# Mutating an antibody Fv against the FAD assembly factor SdhE

The target was SdhE from Enterobacterales, a small protein that helps attach FAD to succinate dehydrogenase.

Target sequence: MKNNEKSRILWACRRGMLELDIIIMRFFKKKYDHISYHQQKLFIELLKCDDIDLFNWIINRHKPQNIKLQHIIQLIHQNNSLYYI

The site included G16 and M17 in a loop, helical residues between L18 and K30, the stretch from I52 to R61, and the C-terminal region from N79 onward.

Starting Fv: VH: DVQLQESGPSLVKPSQTLSLTCSVTGDSITIYLWSWIRKFPGNRLEYMGYVDSEGETSYNPSLKSRISITRDTSKNQYYLDLNSVTTEDTATYYCANLSRDYWGQGTLVTVSA VL: DIVLTQSPATLSVTPGNSVSLSCRASQSVGINLHWYQQKSHESPRLLIKFASILESGIPSRFSGSGSGTDFTLSINSVETEDFGMYFCQQSSRAPITFGGGTKLEIK

The two are predicted to dock like this:
Amino acid sequence: MKNNEKSRILWACRRGMLELDIIIMRFFKKKYDHISYHQQKLFIELLKCDDIDLFNWIINRHKPQNIKLQHIIQLIHQNNSLYYI
Amino acid sequence: DVQLQESGPSLVKPSQTLSLTCSVTGDSITIYLWSWIRKFPGNRLEYMGYVDSEGETSYNPSLKSRISITRDTSKNQYYLDLNSVTTEDTATYYCANLSRDYWGQGTLVTVSA
Amino acid sequence: DIVLTQSPATLSVTPGNSVSLSCRASQSVGINLHWYQQKSHESPRLLIKFASILESGIPSRFSGSGSGTDFTLSINSVETEDFGMYFCQQSSRAPITFGGGTKLEIK
């Protein structure tokens, strides 16, 4: 992957919320290069969402209305040994 | 329902290691951050540290490498070891998951000669 | 470390009156500031998350405001069950920190 593109994505992973930062950064570092291009695009779209939504979906396990976002969140949960509820 | 329960000795002598167990039921310690927090006489709260979903830890620098947090996922328990205690470590110790607002009942540990 | 300074340290109030509690952060925490109540012999209980969002099951007389470094917890028409300790807590950066607390007591 291009270093400049990954640097921009890495910046977007930092939300300024401790628990979110841990989970999102871990997924990016461990799994981003190993998922499909389509899934990579979904991850980038997820990072455009606001921090409260991300917290509710990722930490509190609420499901987003957007079904495509549900898919990438499920991958994030699986990578961090989190259960999808 | 999720329950957290602290267990361990209520009295520890100075220079010894304070060791506590948090037993978690109703949720898995392989999810979220699982914390130790203490309340001193005079009602001051101190966040001590956490263990995360992959077993990585982060500690309050104020504890200066005296602290160790570990876990046993097969028992769904996580642990606090605080080395070289002094009377200033007398406090009520809580295990907690702050993002879910899960707290144990707290256990008072007195450090006294 | 992000230091959270709460004021006043003690607040004496007659039930039915309204109060405001202050929490100031030594550096910006955005909205990552939470309020807890702790009554004698109980564990802390979350009241307000993310500066202004009321936790489920908490009475609507509690409200929170602020962002960045200055935060306020407001209690409209204090009830006798509200007396106890109140703590702010930030979750923006490690280590997680609590404020020194405000004791709400009957006047």

Antibody residues are marked HC (heavy chain) or LC (light chain) and numbered sequentially along each chain; unmarked residues belong to SdhE. All structures and outcomes were computed from models of the interface, not measured. Each round made a mutation in the best design so far.

## Round 1: HC S99K

HC S99K, in CDR-H3, was predicted to destabilize the complex severely. The serine had hydrogen-bonded to E19 and rested against F55, whereas the lysine variant could not be placed reliably. Although lysine could in principle pair with E19, there was probably no room for it.

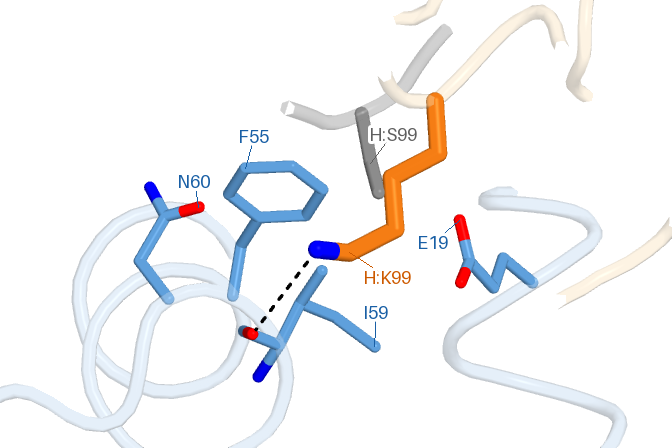
HC S99K near E19 and F55, with the old side chain gray, the new one orange and target residues blue. Here and below, any dashes link polar atoms that lie close in one sampled model; only those that persist from model to model count as bonds in the text.

## Round 2: HC Y50P

A large destabilization was predicted for HC Y50P, in CDR-H2. The tyrosine had leaned on I22, and no dependable binding arrangement emerged with proline. Losing the ring may have removed useful packing, and proline may also have strained the backbone.

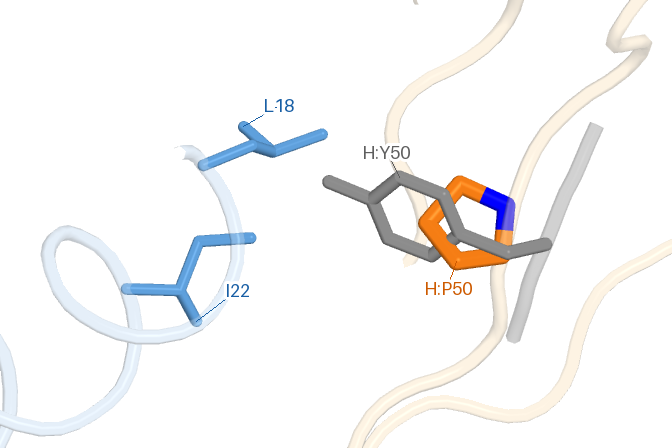
HC Y50P beside L18 and I22.

## Round 3: HC D52Y

HC D52Y, also in CDR-H2, was predicted to destabilize the complex. Aspartate's salt bridge with R26 gave way to tyrosine packing against I22, I23 and R26. HC E56 picked up a bridge to R26, but LC S92 lost its hydrogen bond to G16, and HC R100 approached the like-charged R61. The added contacts apparently did not cover these costs.

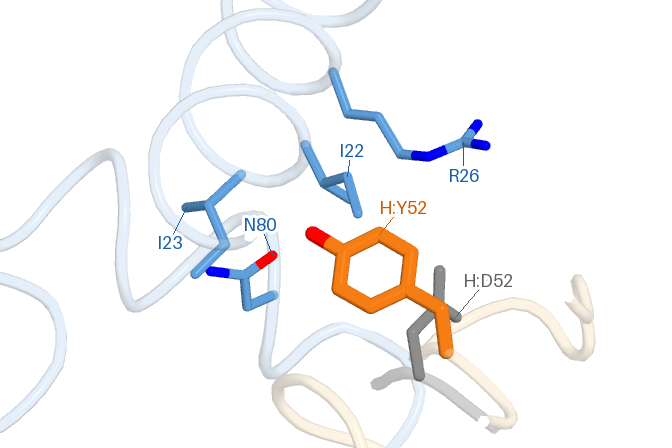
HC D52Y with I22, I23 and R26.

## Round 4: HC E54Q

HC E54Q, further along CDR-H2, was predicted to stabilize the complex and was carried forward. Glutamate had formed salt bridges with R26 and K30. Glutamine stayed against R26, hydrogen-bonding to it and to the backbone of N79 and N80, while HC T30 gained contacts with S81 and Y83. An amide can donate hydrogen bonds where a carboxylate only accepts them, which probably suited this stretch of backbone.

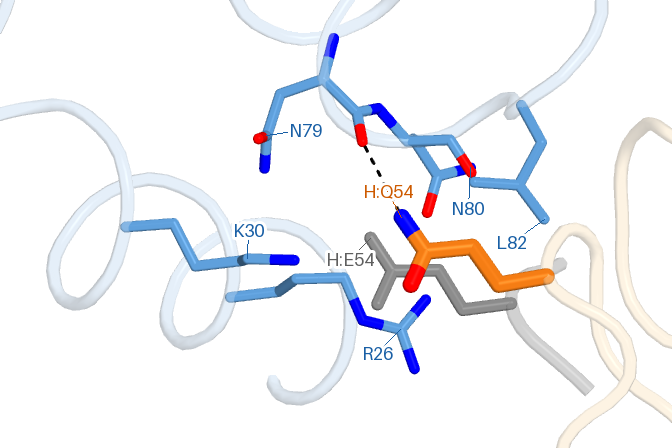
HC E54Q among R26, K30, N79 and N80.

## Round 5: LC A94W

In CDR-L3, LC A94W was predicted to destabilize the complex greatly. Alanine's methyl group had touched L18, but the tryptophan variant had no trustworthy pose. The indole was probably too bulky, even beside a hydrophobic partner.

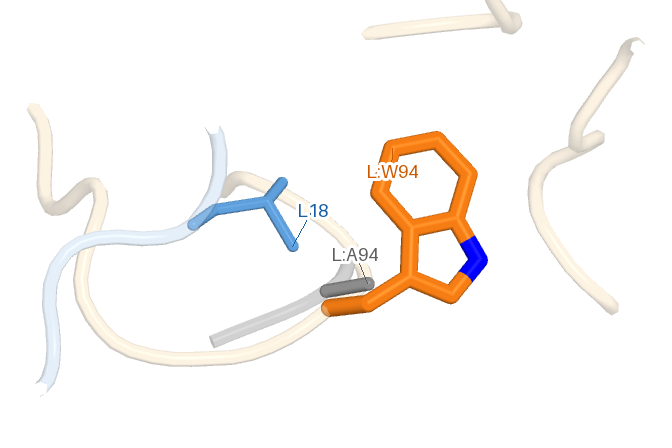
LC A94W next to L18.

## Round 6: LC N32T

Predicted stability was essentially unchanged by LC N32T, in CDR-L1, so asparagine stayed. Both residues hydrogen-bonded to the G16 backbone and lay against M17, suggesting that threonine could do the same job. HC S99 lost its packing with F55 at no evident cost.

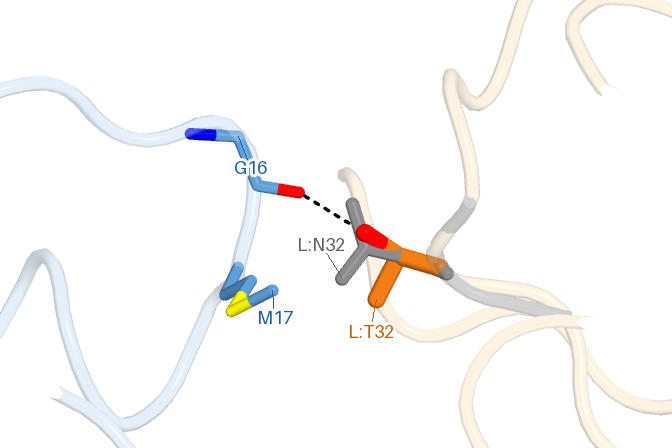
LC N32T with G16 and M17.

## Round 7: LC F50Y

LC F50Y, in CDR-L2, was predicted to be strongly destabilizing. Phenylalanine had nestled among M17, I52 and F55, and adding a hydroxyl left the binding mode uncertain. This hydrophobic patch may have offered the hydroxyl neither space nor a hydrogen-bond partner.

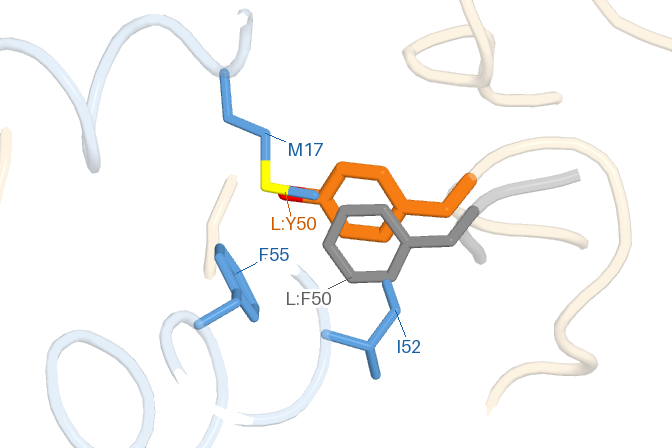
LC F50Y among M17, I52 and F55.

## Round 8: LC A94Q

The prediction for LC A94Q was a much less stable complex. Glutamine touched L18 as alanine had, and LC I31 gained contact with M17, so the contacts did not explain the loss. Together with the tryptophan result, it suggested a need for a small side chain.

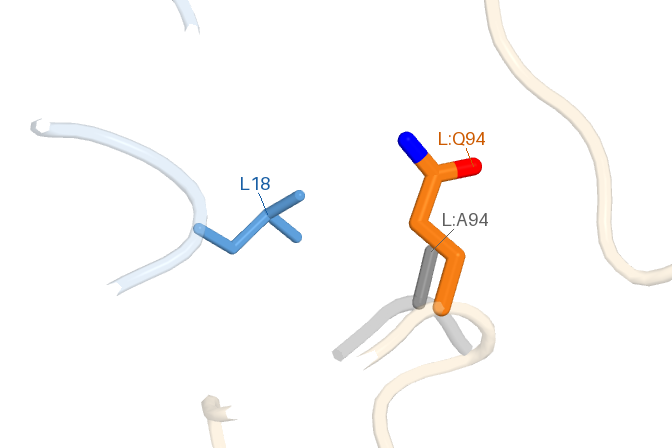
LC A94Q beside L18.

## Round 9: LC F50G

Removing the ring with LC F50G was predicted to destabilize the complex sharply. Glycine had no side chain to offer M17, I52 and F55, and the variant's placement was unreliable. Since tyrosine also fared badly, the patch seemed to need a closely fitting, nonpolar group.

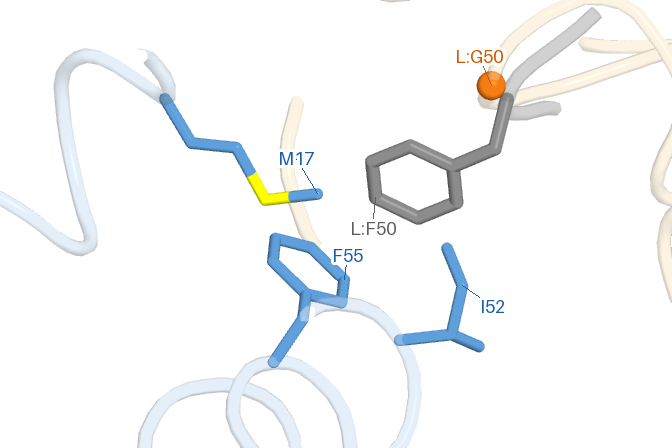
LC F50G laid onto the earlier design's pose, with M17, I52 and F55.

## Round 10: LC I31T

LC I31T, in CDR-L1, was predicted to destabilize the complex. Isoleucine had reached I52, whereas the shorter, more polar threonine made no lasting contact. HC T30 also lost its backbone hydrogen bond to S81. The missing hydrophobic contact was the likeliest cause.

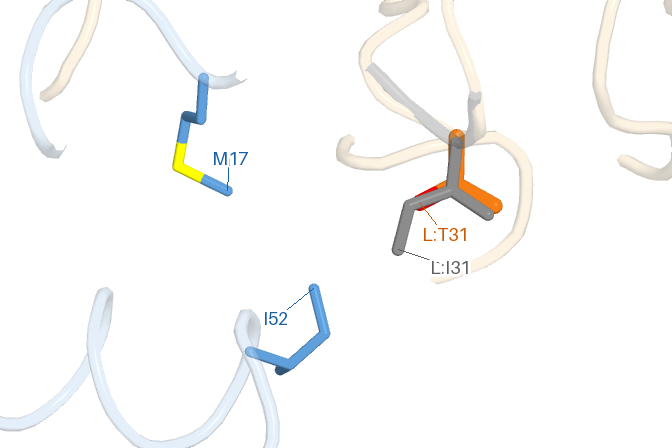
LC I31T near M17 and I52.

## Round 11: HC Y50S

With HC Y50S, the predicted destabilization was large. The ring that had met I22 was gone, and the models settled on no convincing pose. Serine lacks proline's backbone constraints, so loss of the ring was the simplest explanation for both results.

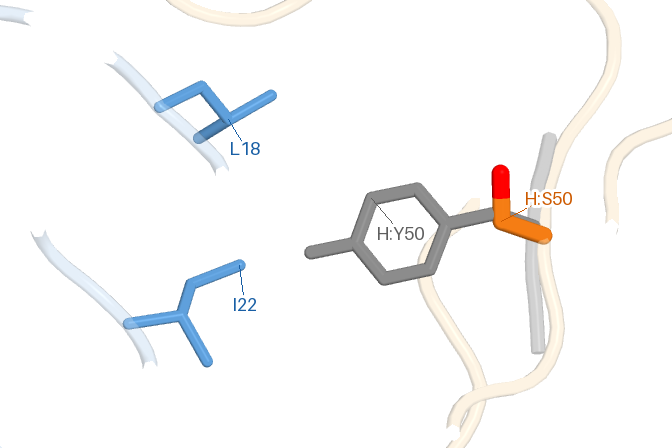
HC Y50S overlaid on the earlier design's pose, with L18 and I22.

## Round 12: HC Y32L

A less stable complex was predicted for HC Y32L, in CDR-H1. Tyrosine had only grazed E19, I59 and R61, while leucine sat more firmly against E19 and I59. Elsewhere, HC Q54 gained a hydrogen bond to K30, but HC T30 lost its bond to S81 and HC S53 its packing with N80. HC R100 traded a hydrogen bond with N60 for one with the I59 backbone and neared the positive R61. These shifts may have outweighed the closer local fit.

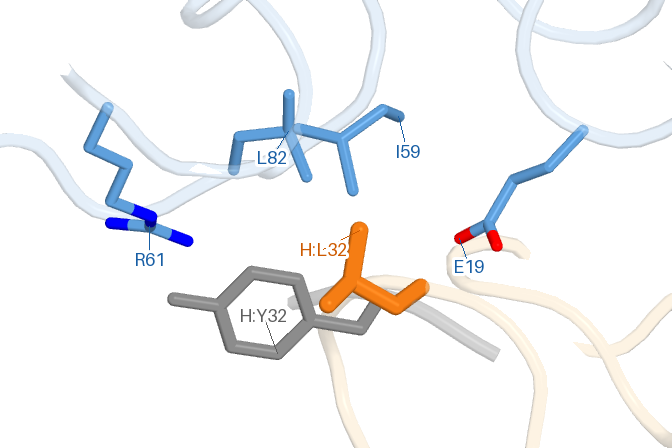
HC Y32L with E19, I59 and R61.

## Round 13: HC D101N

HC D101N, in CDR-H3, was predicted to stabilize the complex, and it joined HC E54Q in the best design so far. Neither aspartate nor asparagine touched SdhE consistently, so direct contacts did not explain the gain. Removing the charge may have altered the loop's shape or electrostatics.

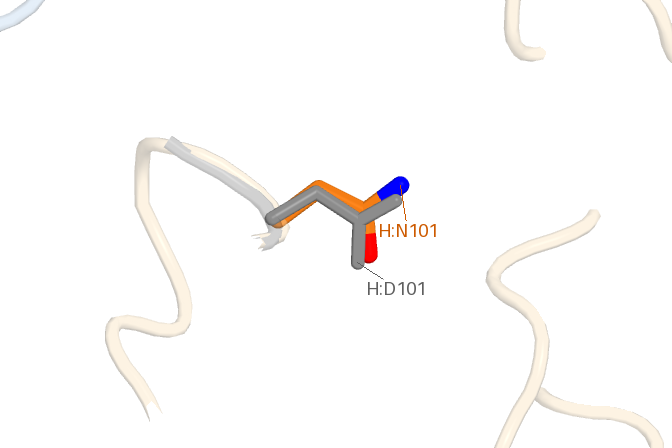
HC D101N, with no target residue close enough to be drawn.

## Round 14: HC Q54E

Restoring glutamate with HC Q54E was predicted to destabilize the complex. The salt bridges with R26 and K30 returned, but the hydrogen bonds to the N79 and N80 backbone disappeared, as did contact with L82. HC I31 also lost contact with R61. As in round 4, the amide's network appeared to be worth more than the charge pairs.

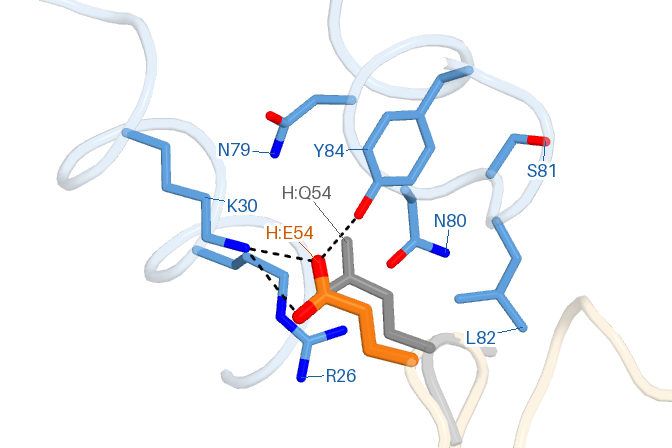
HC Q54E among R26, K30, N79, N80 and L82.

## Round 15: LC N32S

LC N32S was predicted to be about neutral and was not kept. Serine preserved the hydrogen bond to the G16 backbone but gave up M17, which LC I31 now touched. LC S92 lost a backbone hydrogen bond with L18. The bond to G16, shared by asparagine, threonine and serine, looked like this position's main contribution.

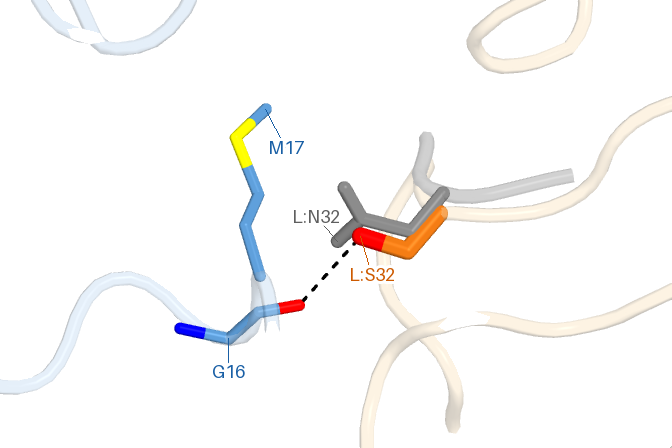
LC N32S beside G16 and M17.

## Round 16: HC Q54F

Introducing a ring with HC Q54F was predicted to destabilize the complex. Phenylalanine lay against R26, N79 and N80 but could form none of glutamine's hydrogen bonds with them. Merely covering this polar surface was apparently not enough.

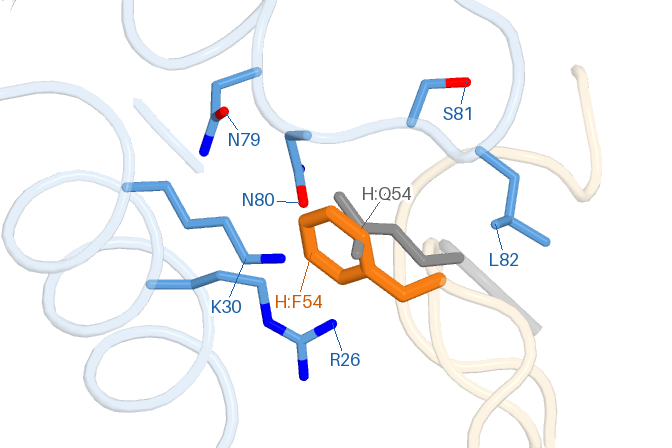
HC Q54F with R26, N79 and N80.

## Round 17: HC L33H

HC L33H, in CDR-H1, was predicted to destabilize the complex markedly. Leucine had fitted against E19 and I22 while its backbone hydrogen-bonded to E19. The histidine variant could not be positioned with confidence, perhaps because a flat, polar ring could not reproduce that fit.

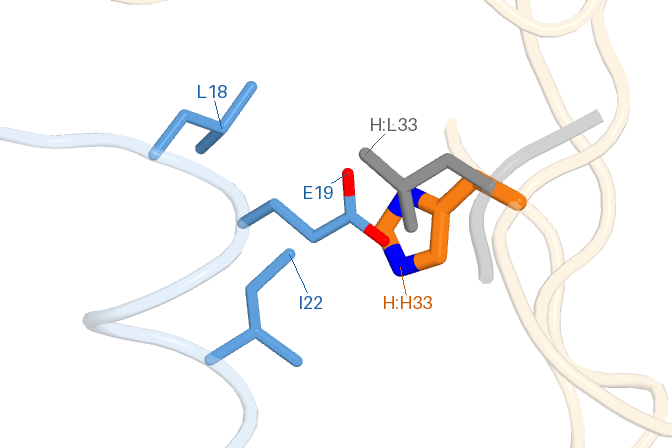
HC L33H placed on the earlier design's pose, with L18, E19 and I22.

## Round 18: LC S91L

LC S91L, in CDR-L3, left predicted stability about the same and was not adopted. Serine and leucine both made a backbone-to-backbone hydrogen bond with L18. That bond needs no particular side chain, which probably explained the tolerance.

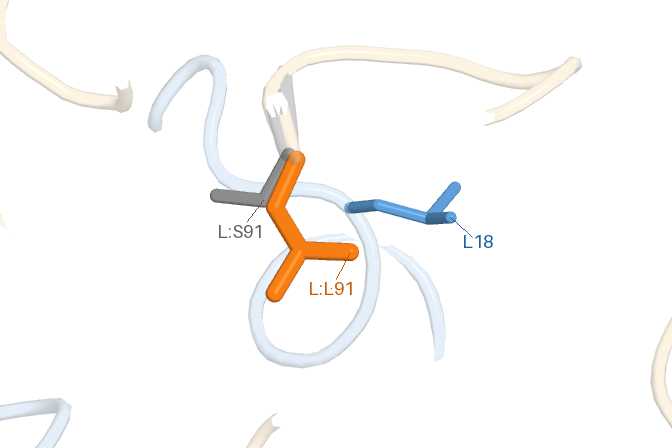
LC S91L next to L18.

## The final design: HC E54Q and HC D101N

The best design overall carried HC E54Q and HC D101N. It was predicted to form a far more stable complex than the starting Fv, although confidence in its modelled interface was only moderate.

Final Fv: VH: DVQLQESGPSLVKPSQTLSLTCSVTGDSITIYLWSWIRKFPGNRLEYMGYVDSQGETSYNPSLKSRISITRDTSKNQYYLDLNSVTTEDTATYYCANLSRNYWGQGTLVTVSA VL: DIVLTQSPATLSVTPGNSVSLSCRASQSVGINLHWYQQKSHESPRLLIKFASILESGIPSRFSGSGSGTDFTLSINSVETEDFGMYFCQQSSRAPITFGGGTKLEIK

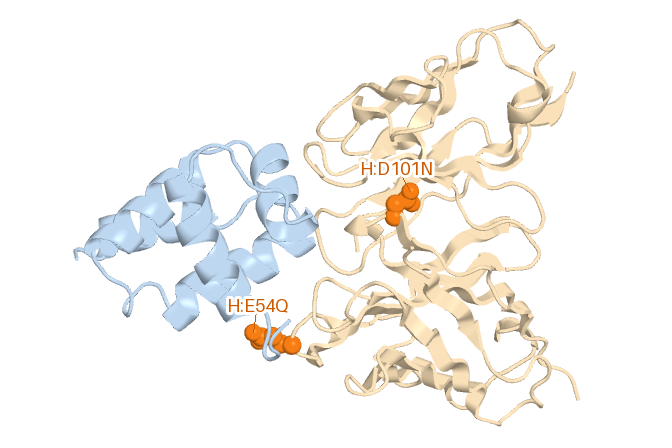
The final complex, with SdhE pale blue, the Fv pale orange and the side chains from HC E54Q and HC D101N as orange spheres.

## What SdhE wants from a binder

The predictions favored closely fitted hydrophobic contacts: LC F50 among M17, I52 and F55, LC I31 against I52, HC L33 and HC Y50 against I22, and the small LC A94 beside L18. They also favored a small hydrogen-bonding residue at HC 99 for E19, aspartate at HC 52 for R26, and glutamine at HC 54 to link R26 with the N79 and N80 backbone. Asparagine was preferred to aspartate at HC 101, despite making no steady contact.

There was some freedom where the partner was target backbone: LC 32 accepted small polar residues, and LC 91 accepted leucine. The predictions argued against enlarging HC S99 or LC A94, removing the rings of HC Y50 or LC F50, adding polarity at hydrophobic contacts, and trading the polar bonds around R26 for aromatic packing.